Reading a nanobody interface on a bacterial phytanoyl-CoA dioxygenase, one mutation at a time

The target is phytanoyl-CoA dioxygenase from bacteria, and the binder is a nanobody.

Target sequence, numbered from its first residue: MDHLIMKQKTTRQTYLDKGFVCLRKFLDAREIAICQEKIREFIEGLIPQLPRDHVFYEDRETLSTLKQIQQMQDHCPWCDEFMNGKPRALAEELMGKGVVASNMQYFNKPPLAGRPTPPHQDGYYFKLHPPEALTMWLALDEVNEENGCIRYVSGSHRDGLRPHGPTGTLGFSQGVTDFGRPEDLSREEVVHAAPGDLLVHDSMTIHRAEGNTSASRNRRALGFIFYSEDAQEDERAKEDYRREAQRQQEGKI

Starting nanobody, numbered sequentially from its first residue: QVKLEESGGGLVQAGGSLRLSCAASGSTFGRSDMGWFRQAPGKEREFVADISLIRGSTYYADSVKGRFTIYRDNYKNTVYLQMNSLKPEDTAVYYCNAMSMKEFKVYWGQGTQVTVSS

Structure prediction before any mutation:
């Protein structure tokens, strides 16, 4: 009997190794039902009270085109309590240190209209030093290739920041310009999810998503962004980003 | 179309105070970090202050640190610059700036003149 040779990775060990981890039934059936009801109440009751730049529609005159809600924790006591419960505890476990709750988001890829998400690293947008952050993604619907599941490049969080450039994609204007290396494709994992499953990825993990080609199914999710207590906004990187954005806008004239 | 409209500029004696306001209007797909820049005659536009959207972190140029305070009201889509202990070298046109990280876009206001007399 040599049970000590047979190693079973913990959630944290898997996360550190792959740059992402999947927790099945992170919310059980009762918990996800309560969560879905609270989100429905939020969408129906609280949106008129939100700052106008926290809610995004594909078509503002068509409520079913709701794409994103930002900063839900600031406007909803239940959302704040929820984010600071199991999600926060998991983030602290995965990072091995304290965290700052940055943003609770709602995402939707509507039927036939949800566009692909180009390959990117969240850390490119976060502009943190050190780049110690993670994004959690809680499925509210069944998710597969048909309705826009996520694809992660396993281990890519170790290779630093890849070059990013214009994608032409609204909401993800910059993406990894050299995506498609043999190791990107060979290490890519397609992740399906059921309602209540949680996906977590490191800010440096390369990921993308397909569009929603289903005729009738939404792909709804909640996002939770946590920064490590040690992460600081990188002012030089932000200024470089601003200057480059301005240069490209002026060049288009 | 995002529009940034500054107000609150004017003439003030050295040691005085002014508060600049910048109201953002129009639709934007992403959320923006807000900031202030200034340009004195014959000089390049220079950074003054910035406030991040997500954490509300503030950053200041060394020349204004301790005298200027930036803050924002997300419900009014307005950012403010409280300028205290003004000096003649603070004389400039002050520009509001918005930067959308996700959209890779930068927006500027028309500017508001601040003149500090000795």
């Amino acid at each position: 009997m040599d049970h000590l040779i047979m190693k079973q990775k913990t959630t944290r060990q898997t996360y550190l190794d792959k740059g992402f981890v999947c927790l099945r039934k992170f919310l059980d059936a009762r918990e996800i039902a309560i969560c879905q009801e609270k989100i429905r109440e939020f969408i129906e009751g609280l949106i008129p009270q939100l700052p106008r730049d926290h809610v995004f529609y594909e078509d503002r005159e068509t409520l079913s085109t709701l794409k994103q809600i930002q900063q839900m924790q600031d406007h909803c006591p239940w959302c704040d309590e929820f984010m600071n419960g199991k999600p926060r505890a998991l983030a602290e476990e995965l990072m091995g240190k304290g965290v700052v709750a940055s943003n609770m988001q709602y995402f939707n890829k509507p039927p036939l209209a949800g566009r692909p998400t180009p390959p990117h690293q969240d850390g490119y947008y976060f502009k943190l030093h050190p780049p110690e952050a993670l994004t959690m993604w809680l499925a509210l619907d069944e998710v597969n290739e048909e309705n826009g599941c996520i694809r992660y490049v396993s281990g890519s969080h170790r290779d630093g920041l890849r070059p990013h450039g214009p994608t032409g994609t609204l909401g993800f204007s910059q993406g990894v310009t050299d995506f498609g290396r043999p190791e990107d494709l060979s290490r890519e994992e397609v992740v399906h999810a059921a309602p209540g499953d949680l996906l977590v990825h490191d800010s440096m993990t390369i990921h993308r998503a397909e569009g929603n080609t289903s005729a009738s199914r939404n792909r709804r999710a909640l996002g939770f962004i946590f920064y490590s207590e040690d992460a600081q906004e990188d002012e030089r990187a932000k200024e470089d980003y601003r200057r480059e954005a301005q240069r490209q806008q002026e060049g288009k004239i | 179309q995002v529009k940034l409209e500054e107000s609150g500029g004017g003439l003030v004696q050295a040691g005085g105070s002014l508060r600049l306001s910048c109201a953002a209007s129009g639709s934007t797909f992403g959320r923006s970090d807000m900031g202030w820049f200034r340009q004195a005659p014959g000089k390049e536009r220079e950074f003054v202050a910035d406030i991040s959207l997500i954490r509300g972190s503030t950053y200041y140029a060394d020349s204004v640190k301790g005298r200027f305070t930036i803050y924002r009201d997300n419900y009014k889509n307005t950012v403010y610059l409280q300028m205290n202990s003004l000096k003649p070298e603070d004389t400039a046109v002050y520009y509001c700036n918005a930067m959308s990280m996700k959209e890779f876009k930068v927006y500027w206001g028309q500017g508001t003149q601040v003149t500090v007399s000795s």

Everything said here about structure or binding is computed from predicted models; nothing has been measured.

The first design carries F104->N, compared with the starting nanobody, which serves as the first reference. Should F104->N be adopted, the target is predicted to be held more weakly, so the reference stays as it is. F104 sits in CDR3, where its ring lies against the target's Q174, Y241, E244, A245 and Q248, while its backbone hydrogen-bonds to the target's S173. With N104 the model no longer settles on a reliable placement, so no new contacts can be read. A likely reason is that asparagine is smaller and polar, and cannot fill the space a large aromatic ring covers.

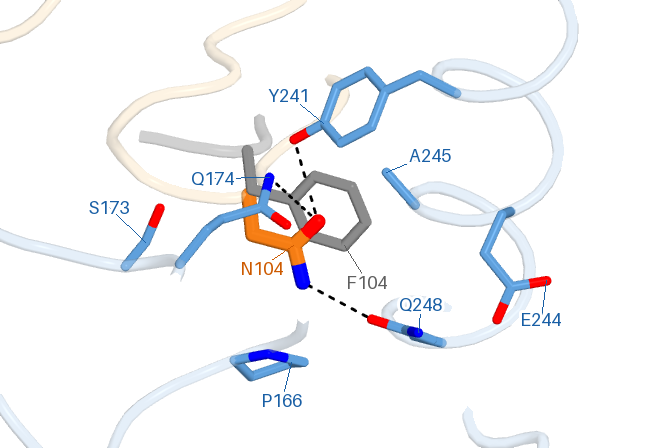
Close-up of F104->N, with the old side chain in gray, the new one in orange and target residues, including S173, Q174, Y241 and A245, in blue. These views use one predicted model apiece and draw its polar contacts as dashes; the description keeps to bonds found in a majority of the models.

The next design is M99->L, also in CDR3. The M99->L variant, set against the reference, is predicted to be a stronger binder of the target, and it becomes the new reference. M99 rests on the target's Y241 and R242. L99 keeps both and also touches the target's K238, while F104 elsewhere in the loop loses its backbone hydrogen bond to the target's S173. Both side chains are apolar and similar in size, so the change is a subtle one; the extra contact with the carbon chain of K238 may be what helps.

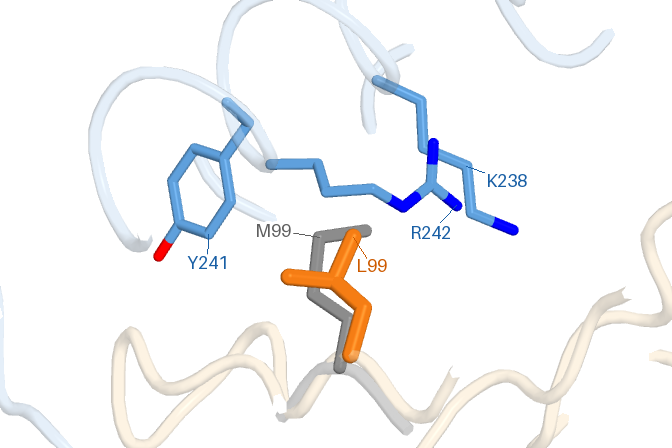
Close-up of M99->L with the target's K238, Y241 and R242.

The next design joins two CDR3 mutations, F104->P/V106->L. One would expect this variant, compared with the reference, to bind the target much more weakly, and it is not carried forward. In the reference, F104 covers the target's Q174, Y241, E244, A245 and Q248, and V106 packs against the target's R242, A245 and Q246 while its backbone hydrogen-bonds to Q249. The model finds no dependable placement for the double variant. Proline is smaller than phenylalanine, has no aromatic ring and restricts the backbone, which probably suits this loop poorly, but the pair was tried together and the share owed to V106->L is unknown.

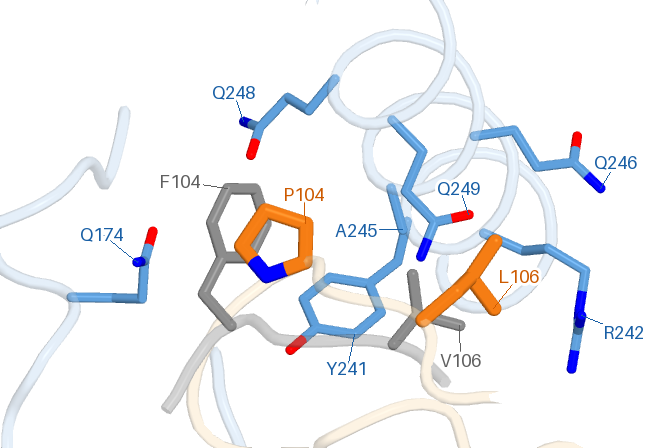
Close-up of F104->P/V106->L with the target's Q174, Y241, R242, A245 and Q249 among the residues drawn.

The next design is K102->V, again in CDR3. Owing to K102->V, the complex is predicted to weaken greatly, and the reference is kept. The side chain of K102 lies along the ring of the target's Y125, and its backbone pairs with the target's S173 through hydrogen bonds. Once valine is there, the placement becomes unreliable and its contacts cannot be read. Valine is shorter and uncharged, so it probably cannot cover Y125 as the long lysine does.

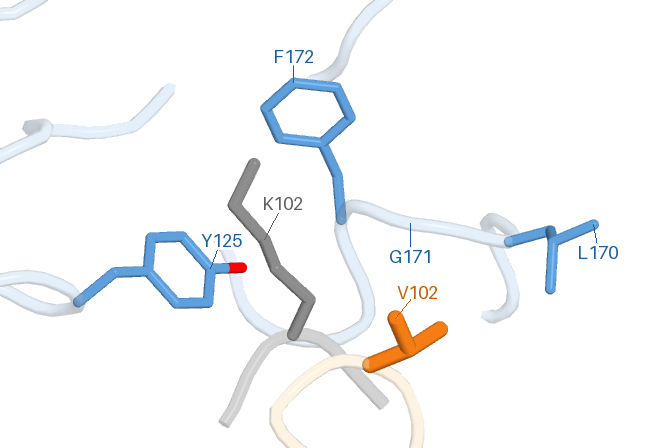
Close-up of K102->V, laid onto the earlier design's pose, with the target's Y125, L170, G171 and F172.

The next design is L53->D, in CDR2. When L53->D is introduced, the complex with the target is predicted to be no different in strength, and the reference does not change. Neither L53 nor D53 makes a steady contact with the target. The surroundings do shift: the backbones of E103 and F104 gain hydrogen bonds to the target's S173, while D50 loses its salt bridges with the target's K238 and R242, and R55 loses its packing on Y227. The binder's D33 also comes near the target's E233, which carries the same charge. These gains and losses may roughly cancel.

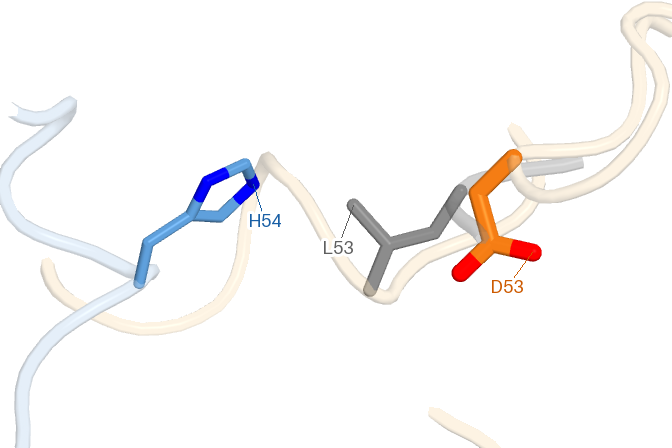
Close-up of L53->D with the target's H54.

The next design is I54->Y, the neighbor in CDR2. Against the reference, I54->Y is predicted to leave the binder essentially unchanged in strength, so it is not carried forward. I54 packs on the target's N103, and its backbone hydrogen-bonds to Q71. Y54 touches more of the target, packing on Q70, Q71 and N103 and hydrogen-bonding to Q70. At the same time the binder's acidic D33 and D50 both end up close to the target's acidic E233. That repulsion may offset what the larger, more polar side chain gains.

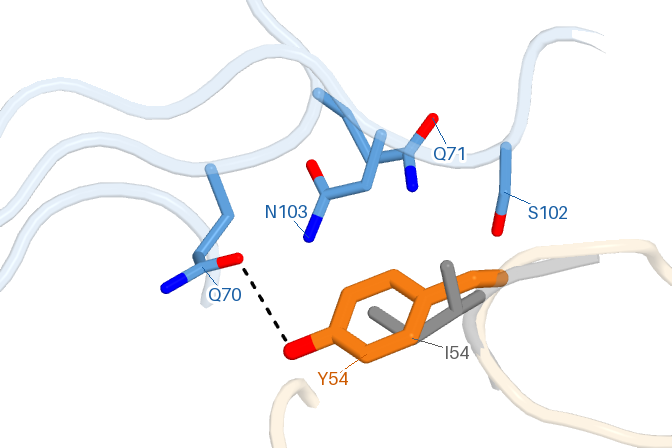
Close-up of I54->Y with the target's Q70, Q71, S102 and N103.

The next design is S100->G, in CDR3 beside L99. Should S100->G be adopted, the target is predicted to be held about equally tightly, and the reference stands. S100 only grazes the target's Y241, and G100 does not reach the target at all. Farther away, in CDR1, F29 picks up packing on the target's F56, L170 and G171, while G30 loses a backbone hydrogen bond to D53 and R31 lets go of F56. The mutated side chain had little to lose, which fits the level result.

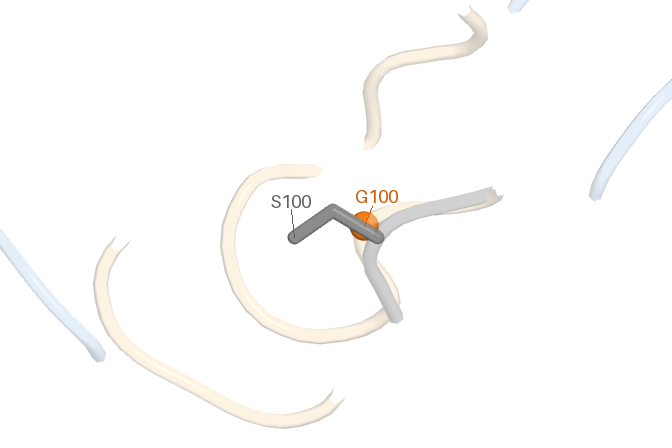
Close-up of S100->G, where no target residue is close enough to be drawn.

The next design is S27->A, at the start of CDR1. The S27->A variant, set against the reference, is predicted to be an equivalent binder of the target, and the reference is unchanged. S27 has only a marginal contact with the target's D53, and A27 has equally slight ones with R52 and D53. Elsewhere, the backbones of E103 and F104 gain hydrogen bonds to the target's S173, and the framework residue N74 stops packing on P51. Removing one small hydroxyl group at the edge of the interface probably matters little.

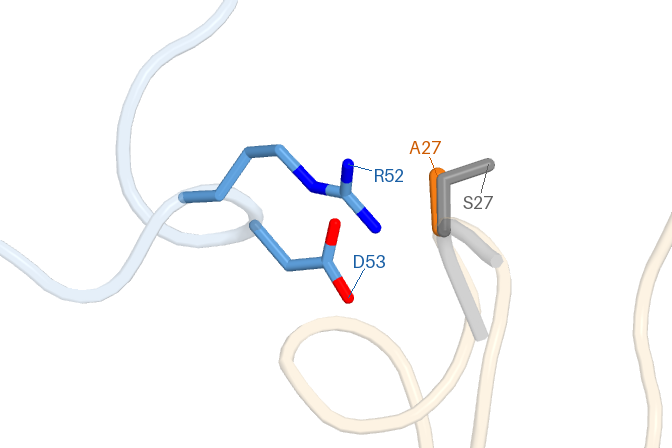
Close-up of S27->A with the target's R52 and D53.

The next design combines L99->M/F104->Y in CDR3, the first of these undoing an earlier mutation. One would expect this variant, compared with the reference, to bind the target far more weakly, and it is set aside. M99 loses the contact with the target's K238 that L99 had. Y104 keeps all the packing of F104 and regains the backbone hydrogen bond to S173, yet V106 loses its packing on the target's A245. The listed contacts do not account for so large a drop, and the two mutations cannot be separated here.

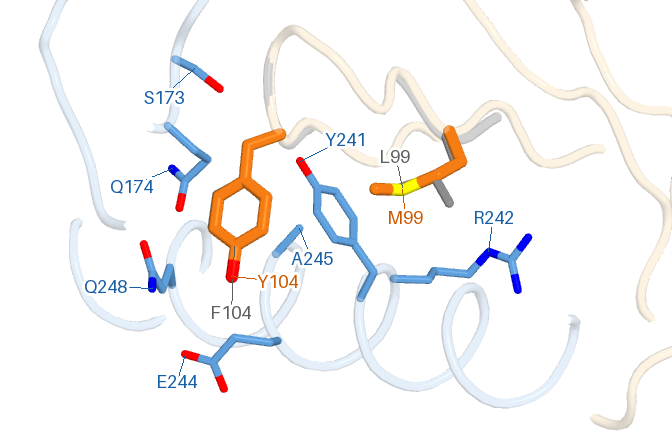
Close-up of L99->M/F104->Y with the target's S173, Q174, Y241, R242 and A245 among the residues drawn.

The next design pairs R31->I in CDR1 with M101->I in CDR3. Owing to R31->I/M101->I, the complex is predicted to strengthen, and the pair becomes part of the reference. R31 packs on the target's F56, whereas I31 merely brushes D53; nearby, F29 now packs on the target's H54, V55 and F56. M101 lies on the target's Y125, K127 and Y241, and I101 keeps these, along with its backbone hydrogen bond to Y241, and adds K238. The added apolar contact may help, but the two mutations arrive together and neither can be credited alone.

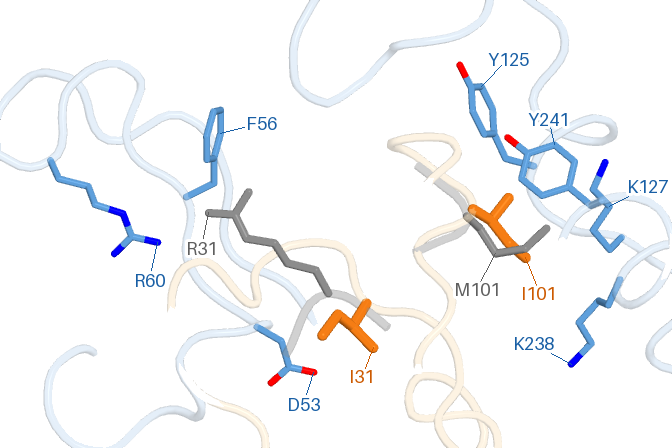
Close-up of R31->I/M101->I with the target's D53, F56, Y125, K127, K238 and Y241 among the residues drawn.

The next design is D33->G/F104->Y, joining CDR1 and CDR3. When this pair is introduced, the complex with the target is predicted to be much weaker, so the reference holds. D33 forms a salt bridge with the target's K238, although it also lies near the like-charged E233, and F104 packs on the same target residues as before. The model gives no trustworthy placement for the double variant. Glycine has no side chain to pair with K238, a plausible cause, though this design alone cannot say which mutation does the harm.

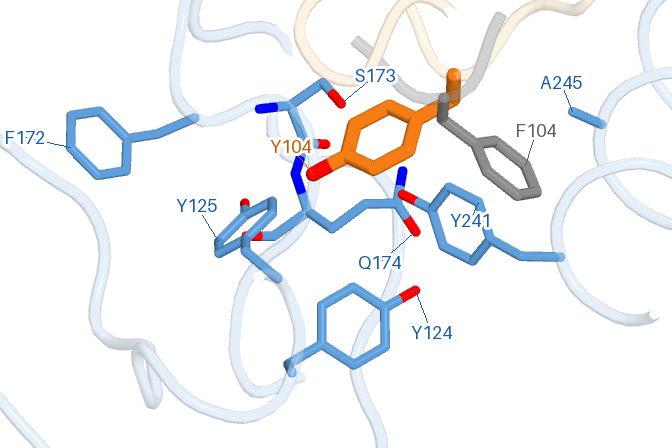
Close-up of F104->Y, laid onto the earlier design's pose, with the target's Y125, F172, S173, Q174 and Y241 among the residues drawn.

The next design tests D33->G by itself. Against the reference, D33->G is predicted to leave a far poorer binder, and it is not kept. Again the placement is unreliable, so only the old contacts can be described: the salt bridge with the target's K238, and the awkward closeness to E233. Since this mutation is enough on its own for a large predicted loss, the negative charge facing K238 probably matters more than the nearby repulsion. What F104->Y adds to the previous pair remains open.

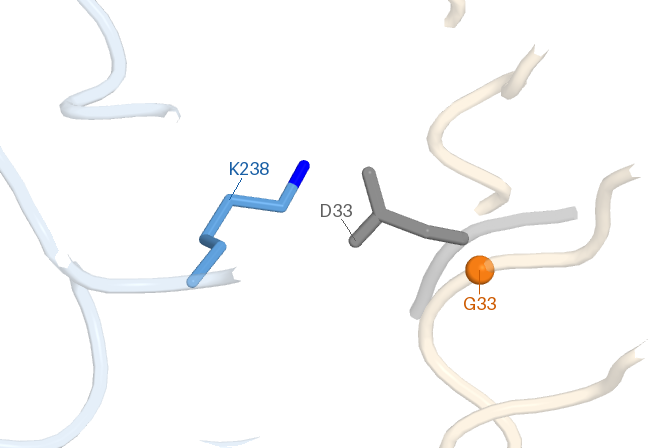
Close-up of D33->G with the target's K238.

The next design is V106->N, near the end of CDR3. Should V106->N be adopted, the target is predicted to be held far more weakly, and the reference remains. V106 packs on the target's R242, A245 and Q246, with a backbone hydrogen bond to Q249. N106 keeps that backbone bond and the packing on R242, and gains a hydrogen bond to Q246, but it no longer packs on A245. Putting a polar side chain where an apolar one lay against alanine is the likely cost, one the new hydrogen bond does not seem to repay.

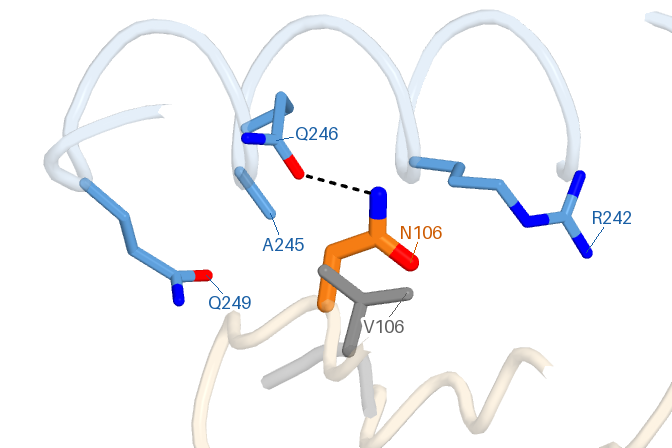
Close-up of V106->N with the target's R242, A245, Q246 and Q249.

The next design is R55->V/S57->G, both in CDR2. The R55->V/S57->G variant, set against the reference, is predicted to be a much weaker binder of the target, and it is dropped. R55 forms a salt bridge with the target's E233 and packs on Y227, and S57 hydrogen-bonds to E233. V55 and G57 keep only glancing contacts, and the whole binder shifts on the target. Both mutations take away a polar partner for the acidic E233, which probably hurts, though their shares cannot be told apart.

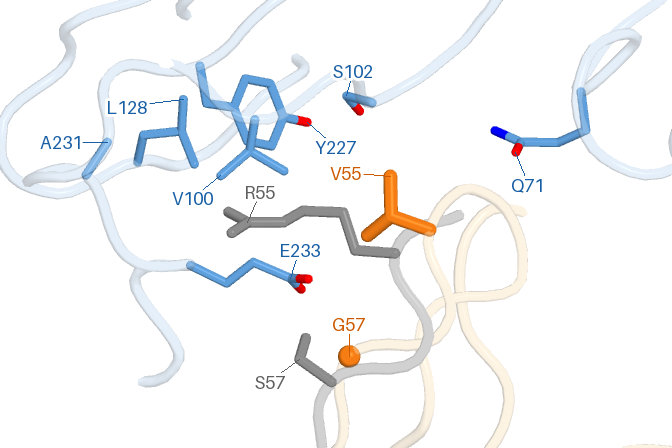
Close-up of R55->V/S57->G with the target's Q71, S102, L128, Y227 and E233 among the residues drawn.

The next design is L53->I, returning to CDR2. One would expect the L53->I variant, compared with the reference, to bind the target more tightly, and it becomes the new reference. The side chain itself explains little, since L53 barely meets the target's D53 and H54, and I53 only D53. The visible gains are next door: I54 now packs on the target's Q70 and Q71, and R55 hydrogen-bonds to the backbone of F126. The reshaped side chain may help its neighbors settle, but that is a tentative reading.

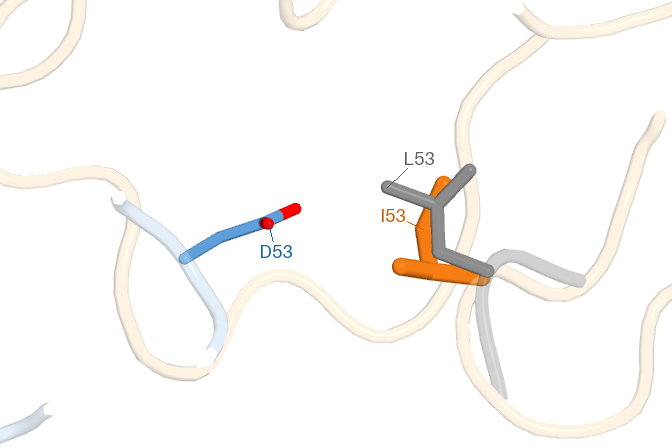
Close-up of L53->I with the target's D53.

The next design is D33->S, in CDR1. Owing to D33->S, the complex is predicted to weaken, and the reference is retained. D33 packs on the target's K238 and forms a salt bridge with it; S33 only skims K238 and R242. S52 gains a hydrogen bond to the target's E233, while E103 loses one to the backbone of G171. Serine is polar but uncharged, so it cannot replace the salt bridge, which probably explains the loss.

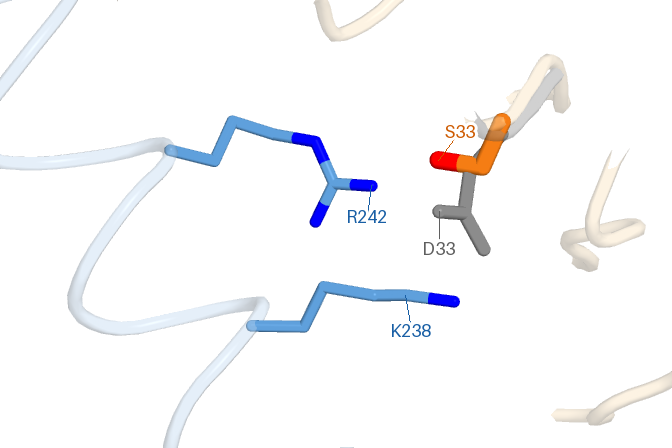
Close-up of D33->S with the target's K238 and R242.

The best design overall is therefore the starting nanobody with M99->L, R31->I/M101->I and L53->I, and it is predicted to bind far better than the start.

Final nanobody: QVKLEESGGGLVQAGGSLRLSCAASGSTFGISDMGWFRQAPGKEREFVADISIIRGSTYYADSVKGRFTIYRDNYKNTVYLQMNSLKPEDTAVYYCNALSIKEFKVYWGQGTQVTVSS

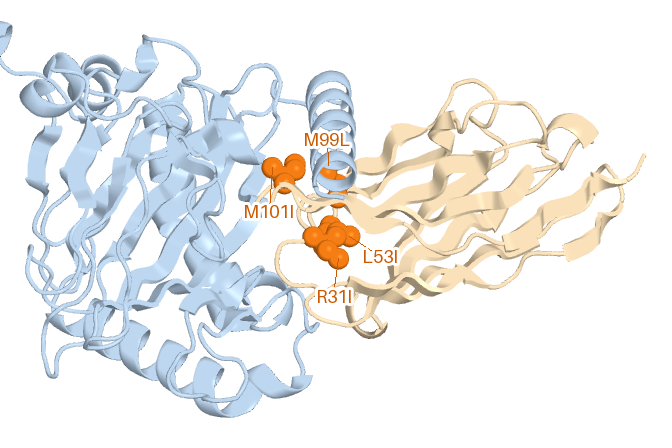
The whole final complex, with the target in pale blue, the binder in pale orange and the side chains that differ from the start as orange spheres.

Taken together, the predictions favor a binder that meets this target with an apolar CDR3 flanked by well-placed charges. Position 104 favors phenylalanine, lying over the target's Q174, Y241, E244, A245 and Q248; asparagine is predicted to be worse, and proline and tyrosine appear only in losing pairs, so their own effects are uncertain. Position 106 favors valine against R242 rather than polar asparagine. Leucine at 99 is favored over methionine, and isoleucine at 101 came in with a winning pair, so its own worth is less sure, as is that of isoleucine at 31. Position 102 favors lysine over valine, beside the target's Y125.

Charge matters most clearly at position 33, where aspartate faces the target's K238 and both glycine and serine are predicted to cost binding. In CDR2, R55 and S57 both engage the target's E233, and losing them together is costly, so keeping both is the safer choice. Isoleucine at 53 is favored, though its direct contacts are slight. Positions 27 and 100 tolerate the small changes tried, and 54 accepts tyrosine without gain. What to avoid, then, is removing the charge at 33, shrinking or making polar the apolar side chains at 104 and 106, and stripping away the partners of E233.